# Designing a minibinder for a secretion sorting domain

The target is a secretion system C-terminal sorting domain-containing protein from unclassified Bacteroidota.

Target sequence: MSYNITFGINVITTGNENIFTEKQNISVFPNPSVTHTTINFSNPNNERFSLIIFNPIGQVVSKIDGIKNNSIRINTKDLKSGVYFFQLQNQYGIAGNGKFIRE

Starting binder: DEKLFKELGNFLDKLYRKVIDKNLSPEEREKLLKELEKEKRKIIEKYPDATFKLDGKIKYSVKQVLNIMETFISLKEVEKAFDFFERLAEQ

In silico complex, binder last:
């Protein structure tokens, strides 16, 4: 199964189906992170996104709203060492997700 | 609250059993994911004011719970998805 298929992506039938597809490529660098990391994603329609970061037991540790760019820089200094998960959301639902390591 | 947890558990079980546990064609997978998205929206709309606490402090909406479970499953963190659900049920 392809890792590019994501759950929760809303399908929008507007003549060009799947405006926000599971094929959204997301990169995270640096990973592992020491103090900061940057999440890069496609935003060709200049939409508003939000980002939720949570730990391995599902506790939300950070939320960032109003993201209009193709990237978001994350301050990880206050995060304990470990694995973190994130979801990028638009008005239709989850547009992408991933994980990173905080050293 | 009992009905809500049953619906959340059923959704998580379907997500695991129908998406992860089966060898589906790309077309079959897309159809199933659309079906699950409709079910997710129905649960969210049915319980618009329901909230959950984890460790007594953070409030989660039904939408956030479903999205977190989906993110864990989509990243193949099946055990974490079920553990998350069980911890919510223990509250």
């Amino acid at each position: 199964m392809s890792y590019n298929i994501t759950f929760g992506i809303n399908v929008i039938t507007t003549g060009n189906e799947n405006i926000f597809t599971e094929k959204q490529n997301i990169s995270v660098f640096p990973n592992p992170s020491v103090t900061h990391t940057t999440i890069n994603f496609s935003n060709p329609n200049n939409e508003r996104f939000s980002l939720i970061i949570f730990n391995p037991i599902g506790q939300v540790v950070s939320k960032i709203d109003g993201i209009k760019n193709n990237s978001i820089r994350i301050n990880t200094k206050d995060l304990k060492s470990g694995v973190y998960f994130f979801q990028l959301q638009n008005q239709y639902g989850i547009a992408g997700n991933g994980k990173f390591i905080r050293e | 609250d009992e009905k809500l947890f049953k619906e959340l558990g059923n959704f998580l079980d379907k997500l695991y059993r129908k998406v992860i546990d089966k060898n589906l064609s790309p077309e079959e997978r897309e159809k199933l994911l659309k079906e699950l998205e409709k079910e997710k929206r129905k649960i969210i709309e049915k319980y618009p004011d329901a909230t959950f606490k984890l460790d007594g402090k953070i409030k989660y909406s039904v939408k956030q719970v479903l999205n977190i479970m989906e993110t864990f499953i989509s990243l193949k963190e099946v055990e974490k998805a079920f553990d998350f659900f069980e911890r919510l049920a223990e509250q």

All structures and binding changes here are computed predictions, not laboratory measurements.

## V19R, I58M, F72N and S74M

In the starting binder, our first reference, V19 has no steady contact and I58 grazes target V60. On helix 3, F72 packs against target F54, P56, G58 and F85, while S74 hydrogen-bonds to target N97. What happens to predicted affinity with these four changes?

Result: It falls sharply, and the mutant has no reliable pose. Replacing an aromatic ring with a small amide on a hydrophobic patch makes F72N a likely cause, though it is not isolated.

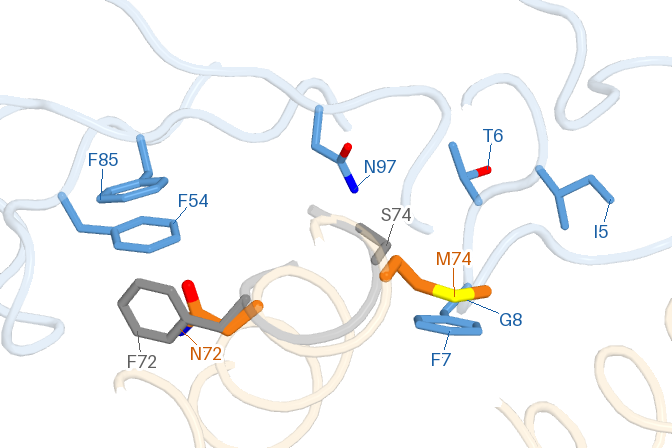
S74M and F72N overlaid on the reference pose near target F54, F85 and N97, with old side chains gray, new ones orange and target residues blue. In every panel, a dashed line is a polar contact in that particular model; the text counts only contacts that most of the models share.

## I58Q and E86K

Binder I58, on strand 2, only brushes target V60, and E86, on helix 4, has no steady contact. How does predicted affinity change?

Result: It rises, and this mutant becomes the reference. The pose shifts and Q58 hydrogen-bonds to the backbone of target V60, while K86 finds no partner. An amide may suit this spot because it can pair with backbone groups, as isoleucine's side chain cannot.

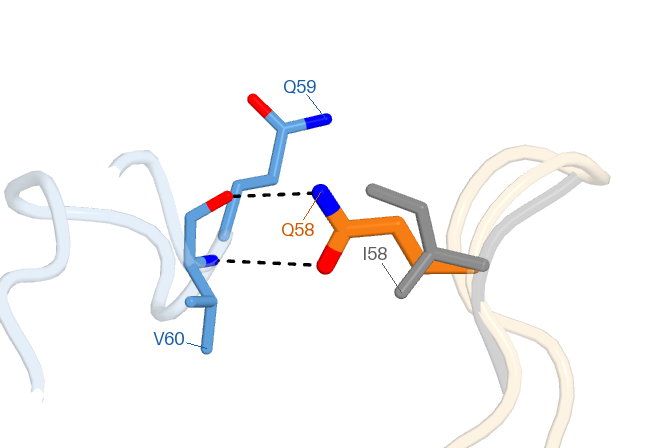
I58Q beside target Q59 and V60.

## V19A and E70Q

Binder V19, on helix 1, now grazes target I19, and E70, on helix 3, rests on target F20 and I94. Is predicted binding gained or reduced?

Result: Gained, and both changes are kept. In a shifted pose, A19 packs on target F20 and Q70 retains target I94. Binder F82 reaches target Y3, while S74 loses its hydrogen bond. Alanine may let the target's loop approach, and neutral glutamine may sit better than a charge beside hydrophobic residues.

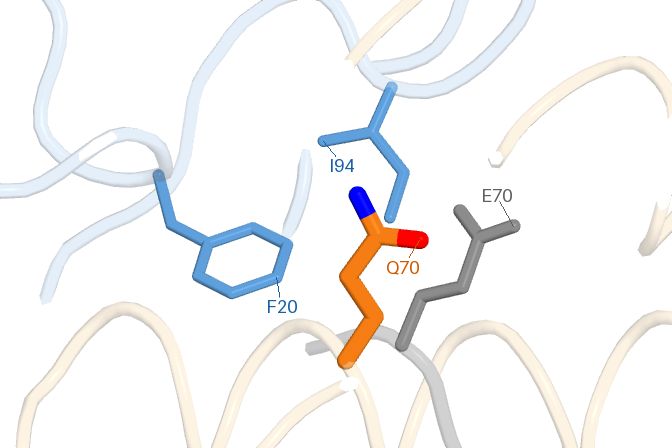
E70Q with target F20 and I94.

## A19Y and I68M

Binder A19 lies against target F20, and I68, on helix 3, against target F54. What do these substitutions do to predicted affinity?

Result: It drops steeply, so the reference stands. Y19 still touches target F20, but M68 trades target F54 for G58, which binder F72 no longer reaches. Flexible methionine may fill this site less well than branched isoleucine, although the bulky tyrosine could also be responsible.

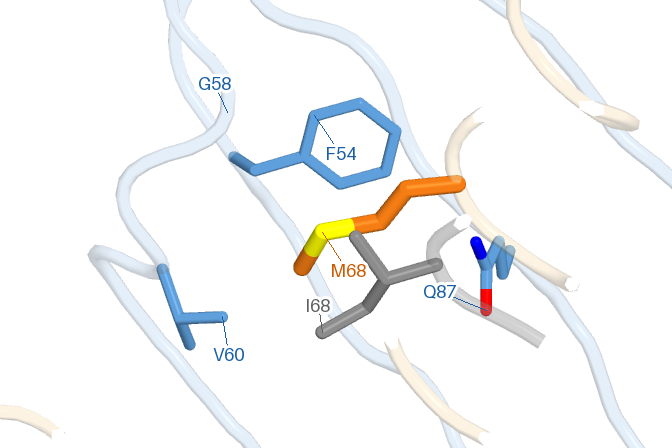
I68M among target F54, G58, V60 and Q87.

## D55N and L75A

Binder D55, in a loop, lightly touches target Q59. L75, on helix 3, packs on the target's strand at N97 and G98. How does predicted affinity respond?

Result: It falls sharply, with no dependable pose, and neither change is kept. Glycine leaves a strand's surface open for a partner to cover, and alanine is probably too short to cover target G98. D55N may contribute too.

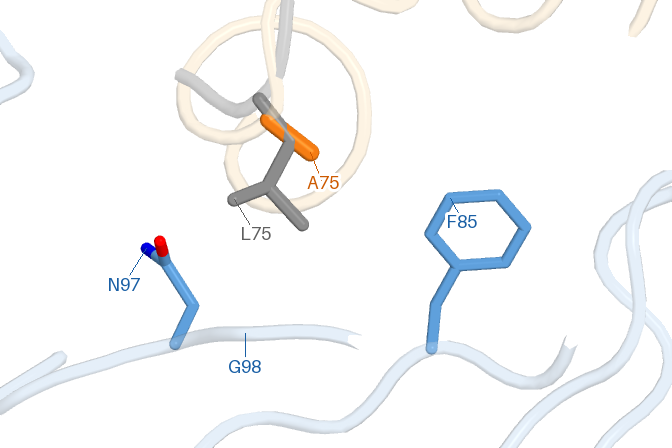
L75A overlaid on the reference pose, with target F85, N97 and G98.

## K18Y, S74A and K80H

Binder K18 packs on target I19 and F20. S74 touches target F20 and makes a backbone hydrogen bond to target T21, while K80, on helix 4, rests on target P56 and F85. Is binding predicted to be gained or reduced?

Result: Neither; it is about the same, and the reference stays. The pose shifts, Y18 has no steady contact, A74 meets target F7, and H80 keeps lysine's partners. These side chains appear replaceable, unless gains and losses cancel.

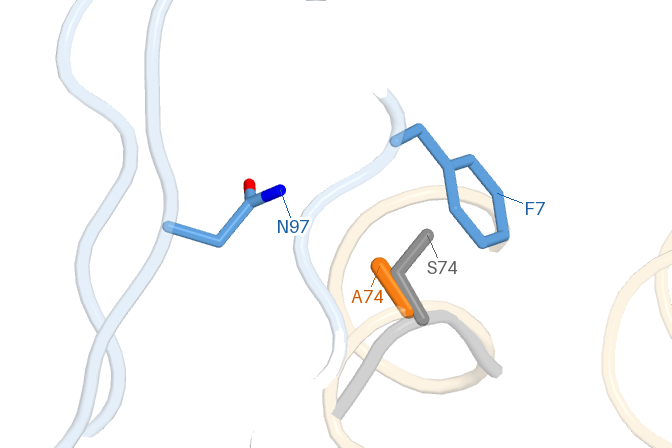
S74A with target F7 and N97, the old binder overlaid on the new pose.

## N67Y and F82R

Binder N67, on helix 3, has a backbone hydrogen bond to target Q87 and packs on target I94. F82, on helix 4, touches target Y3. What happens to predicted affinity?

Result: It falls, and the mutant is set aside. Y67 keeps both contacts and adds target Q89 and G93, while R82 meets target F7. The contacts do not explain the decline: touching more of the target need not help.

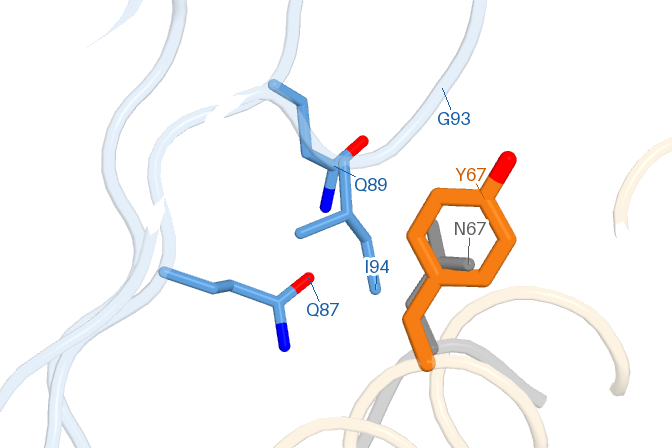
N67Y with target Q87, Q89, G93 and I94.

## I20D, E39S and K80H

Binder I20, in a loop, packs on target V11, and E39, on helix 2, has no steady contact. K80 lies on target P56 and F85. Which way does predicted affinity move?

Result: It rises, giving a new reference. D20 grazes target N18, S39 stays clear, and H80 keeps the same partners. Binder A19 and I73 gain backbone hydrogen bonds to target I19 and N18, respectively. Better seating of that target loop may explain the gain. K80H also appeared in a neutral mutant, so it cannot simply take the credit.

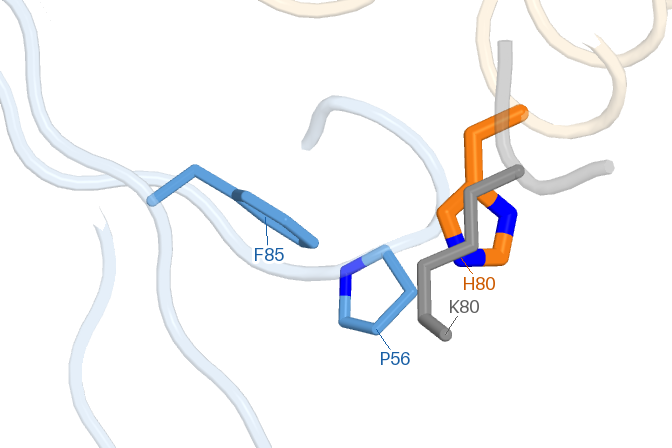
K80H against target P56 and F85.

## L36I and F82I

Binder L36, on helix 2, packs on target F20, while F82 now has no steady contact. Does predicted binding strengthen or weaken?

Result: It weakens, and the reference holds. I36 still meets target F20 and I82 touches nothing steadily, but the pose shifts and binder A19, R29 and L32 lose contacts with target I19. Both new residues branch close to the backbone, which helices tolerate less well, and this may disturb the surface holding the loop.

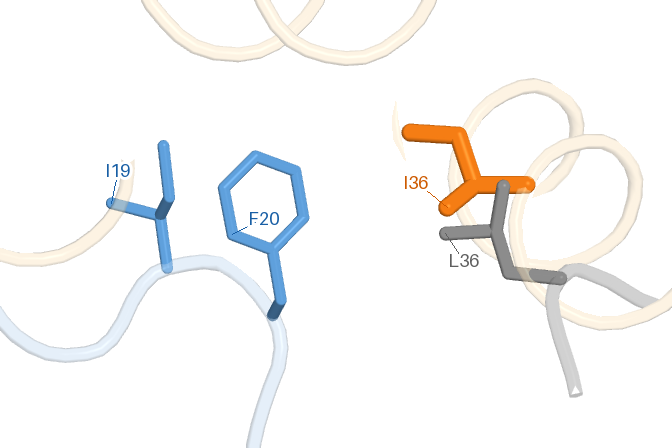
L36I near target I19 and F20.

## L33I, L54Q, I68M and E79A

Binder L33 packs on target I19 and F20, L54 on target G58 and Q59, and I68 on target F54. E79 has no steady contact. What is the effect on predicted affinity?

Result: It falls, so none is carried forward. I33 moves to target F20, T21 and E22, Q54 hydrogen-bonds to the backbone of target I57, and M68 touches target F54 and G58. A79 stays clear. Binder A19 and Y60 lose hydrogen bonds to the backbones of target I19 and V60, losses that may outweigh the new contacts.

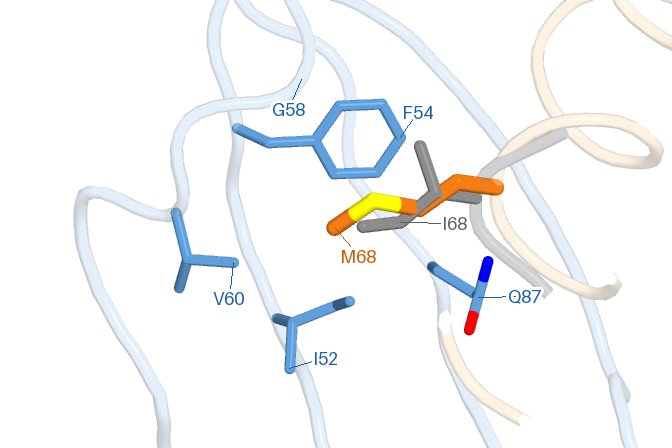
I68M with target I52, F54, G58, V60 and Q87.

## A19G and K40F

Binder A19 packs on target N18 and F20 and bonds backbone to backbone with target I19. K40, on helix 2, skims target I94. How does predicted affinity change?

Result: It drops steeply, and the reference is unchanged. The pose shifts, neither new residue holds a contact, and binder R29, L32 and L33 lose their contacts with target I19. Glycine removes a packing methyl and loosens helices, which could release the target's loop, though K40F is not ruled out.

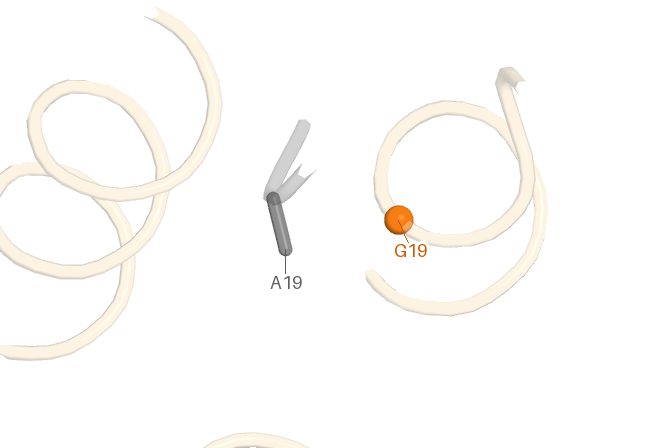
A19G, with the old binder overlaid on the new pose and no target residue near enough to draw.

## L36F and L75E

Binder L36 sits against target F20, and L75 covers target N97 and G98. Is predicted binding gained or reduced?

Result: Greatly reduced, so both are dropped. F36 adds target I19, while E75 adds target F85 and a hydrogen bond to the backbone of target G98. Partly burying a charge where leucine sat may cost more than that bond repays, and the larger ring at 36 may also fit poorly.

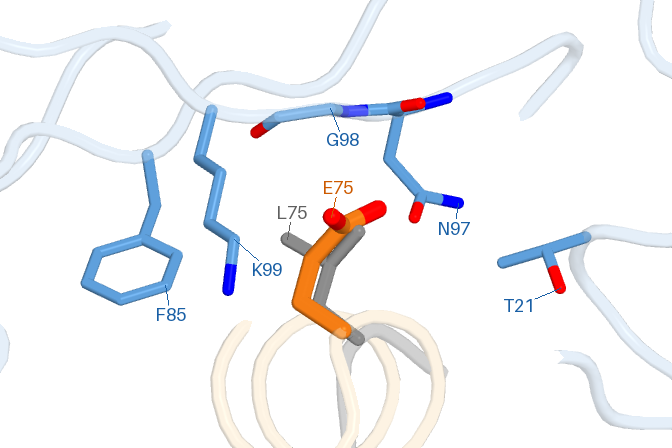
L75E among target T21, F85, N97, G98 and K99.

## E2I, L32V, E79D and F85L

Binder L32, on helix 2, packs on target I19. The binder's E2, E79 and F85 have no steady contacts. What happens to predicted affinity here?

Result: It rises, and all four changes enter the reference. V32 only grazes target I19, the other three remain out of contact, and binder I68 gains target I52. A small adjustment within the binder is possible, but the contacts offer no clear explanation.

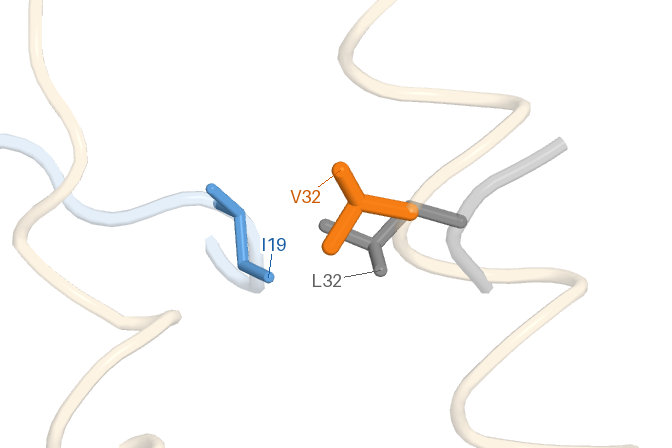
L32V beside target I19.

## I68R and L75A

Binder I68 packs on target I52 and F54, and L75 on target N97 and G98. How does predicted affinity respond to this pair?

Result: It falls sharply, no credible pose emerges, and the reference remains. Arginine brings a long, charged side chain to a hydrophobic site, while alanine removes packing. Either could suffice, and L75A has already accompanied a similar loss.

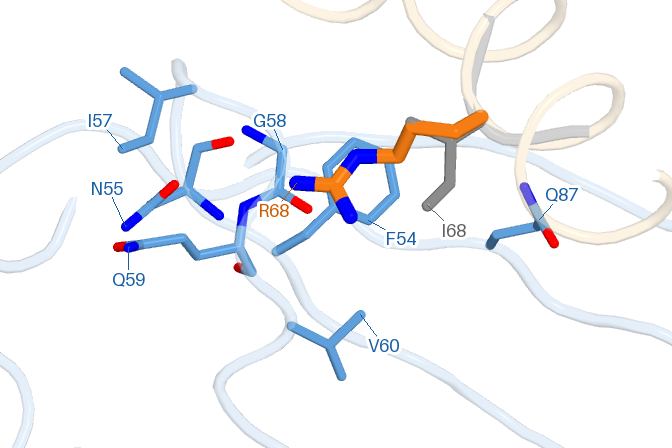
I68R overlaid on the reference pose, near target F54, G58, V60 and Q87.

## D20K and D55T

Of these two binder loop residues, D20 has no steady contact and D55 hydrogen-bonds to target Q59. Is binding predicted to be gained or reduced?

Result: Neither; it barely moves, and we keep the reference. K20 has no partner, and T55 only brushes target I57 and Q59. Backbone bonds to target N18 and I19 disappear, while binder L24 and V32 pick up packing on target I19, perhaps compensating. D55's hydrogen bond seems dispensable, which points toward L75A in the earlier D55N mutant.

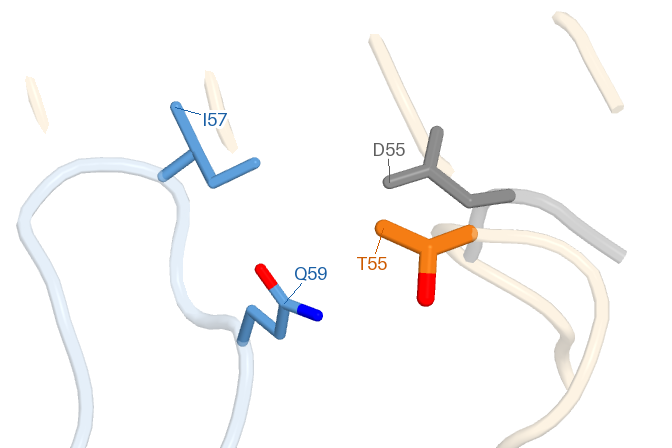
D55T near target I57 and Q59.

## L15Q, R29G and L75G

Binder L15 packs on target F20, and L75 on target N97 and G98. R29, on helix 2, hydrogen-bonds to the backbone of target I19 and forms a salt bridge with target E22. What do these changes do to predicted affinity?

Result: It drops steeply, without a reliable pose, and the mutant is discarded. Contacts are probably stripped from both the target's loop and its strand, and two glycines may also destabilize the binder's helices.

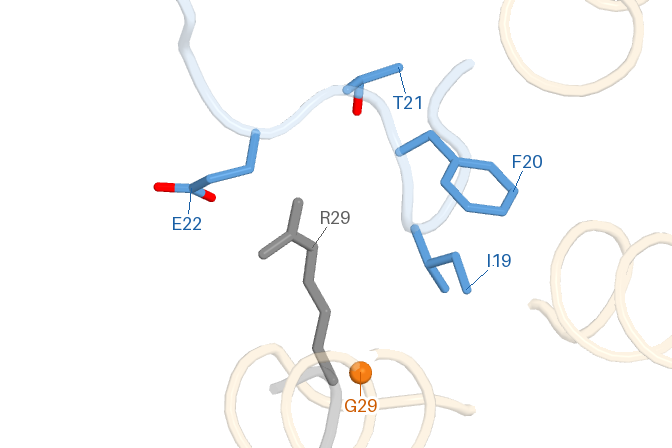
R29G overlaid on the reference pose, with target I19, F20, T21 and E22.

## I68Y, K76E and E77D

Binder I68 rests on target I52 and F54. In the loop after helix 3, K76 touches target N16, and E77 packs on target F85 and forms a salt bridge with target K99. Which way does predicted affinity go?

Result: It falls sharply, and with no trustworthy pose the reference stays. Tyrosine may crowd the site at 68, aspartate may be too short for the salt bridge, and K76E reverses a charge. Their effects cannot be separated.

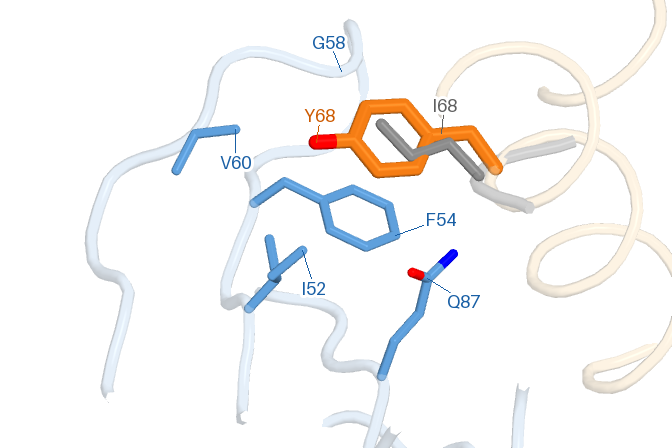
I68Y overlaid on the reference pose, among target I52, F54, G58, V60 and Q87.

## L15F, S74T and L75F

Binder L15 and S74 both touch target F20, and S74 has a backbone hydrogen bond to target N18. L75 covers target N97 and G98. Does predicted binding strengthen or weaken?

Result: It weakens greatly, and none is kept. F15 loses contact and T74 only grazes target N97. F75 adds target F85 and K99, but binder A19 loses its bond to target I19 and I68 loses target I52. Every smaller, charged or larger replacement for L75 has accompanied a large loss, suggesting that leucine's size and shape matter along with its hydrophobicity.

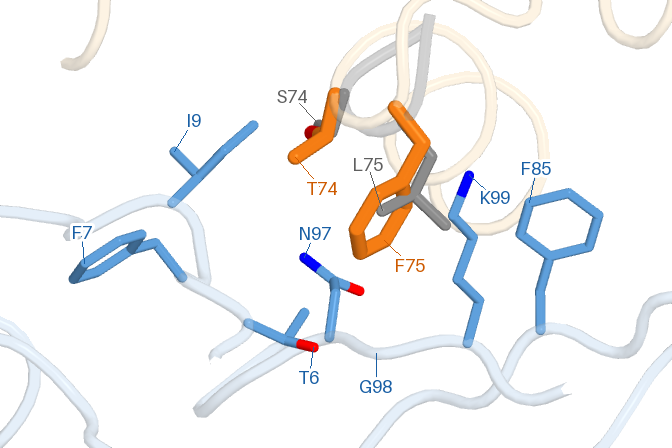
L75F and S74T near target F7, F85, N97, G98 and K99, the old binder overlaid on the new pose.

## R29Y, L54I and R87K

Binder R29 bonds to the backbone of target I19 and pairs with target E22. L54, on strand 1, packs on target Q59, and R87, on helix 4, on target I57. What happens to predicted affinity?

Result: It falls, leaving the reference in place. Y29 packs on target I19 but makes neither polar link, I54 adds target G58, and K87 loses contact. Binder A19 also loses its backbone bond. Arginine's reach and charge at 29 probably help hold the target's loop, though the other changes may matter.

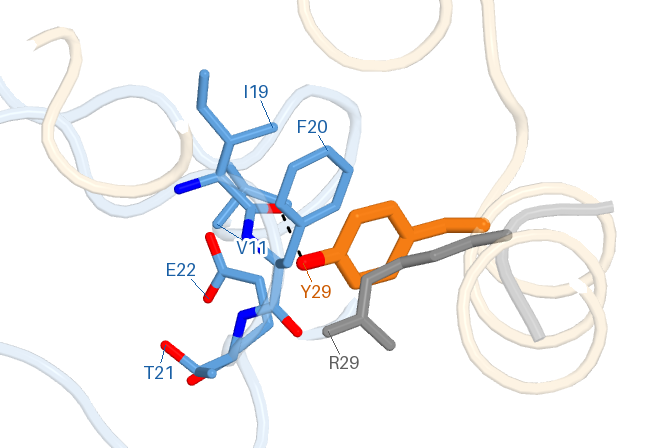
R29Y with target V11, I19, F20, T21 and E22.

## What this target wants from a binder

The best design is the reference reached with E2I, L32V, E79D and F85L, which also carries V19A, I20D, E39S, I58Q, E70Q, K80H and E86K. It is predicted to bind far better than the start, with a confidently modelled interface.

Final binder: DIKLFKELGNFLDKLYRKADDKNLSPEEREKVLKELEKSKRKIIEKYPDATFKLDGKQKYSVKQVLNIMQTFISLKEVDHAFDFLKRLAEQ

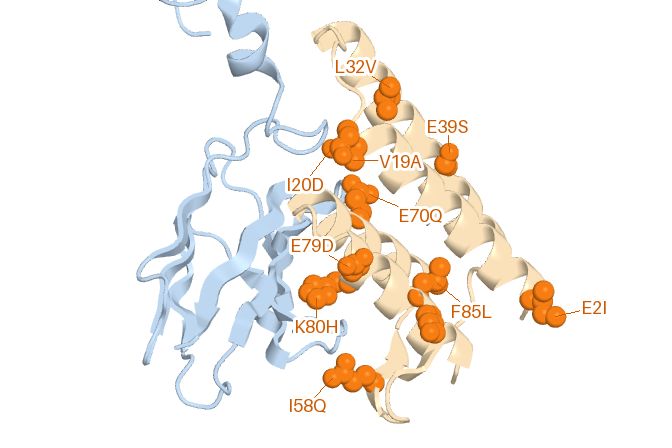
The final complex, with the target pale blue, the binder pale orange and side chains that differ from the start as orange spheres.

Because every mutant combines changes, preferences at single positions remain inferences. The predictions favor a hydrophobic face on binder helix 3: branched I68 on target I52 and F54, aromatic F72 over target F54, P56, G58 and F85, and leucine at 75 across target N97 and G98.

They also favor a cradle for the target's loop around I19 and F20. Binder L15, L33 and L36 supply aliphatic packing, a small alanine at 19 allows backbone pairing, and R29 offers both a hydrogen bond and a charge opposite target E22.

Around these patches, the favored design has polar partners: binder Q58 for the backbone of target V60, T71 for target Q87 and N97, and E77 for target K99. Binder positions 20, 55 and 80 appear more forgiving.

The predictions argue against changing the size or polarity of binder I68, F72 and L75, placing glycine or a bulky residue at 19, or adding contacts at the expense of the hold on the target's loop.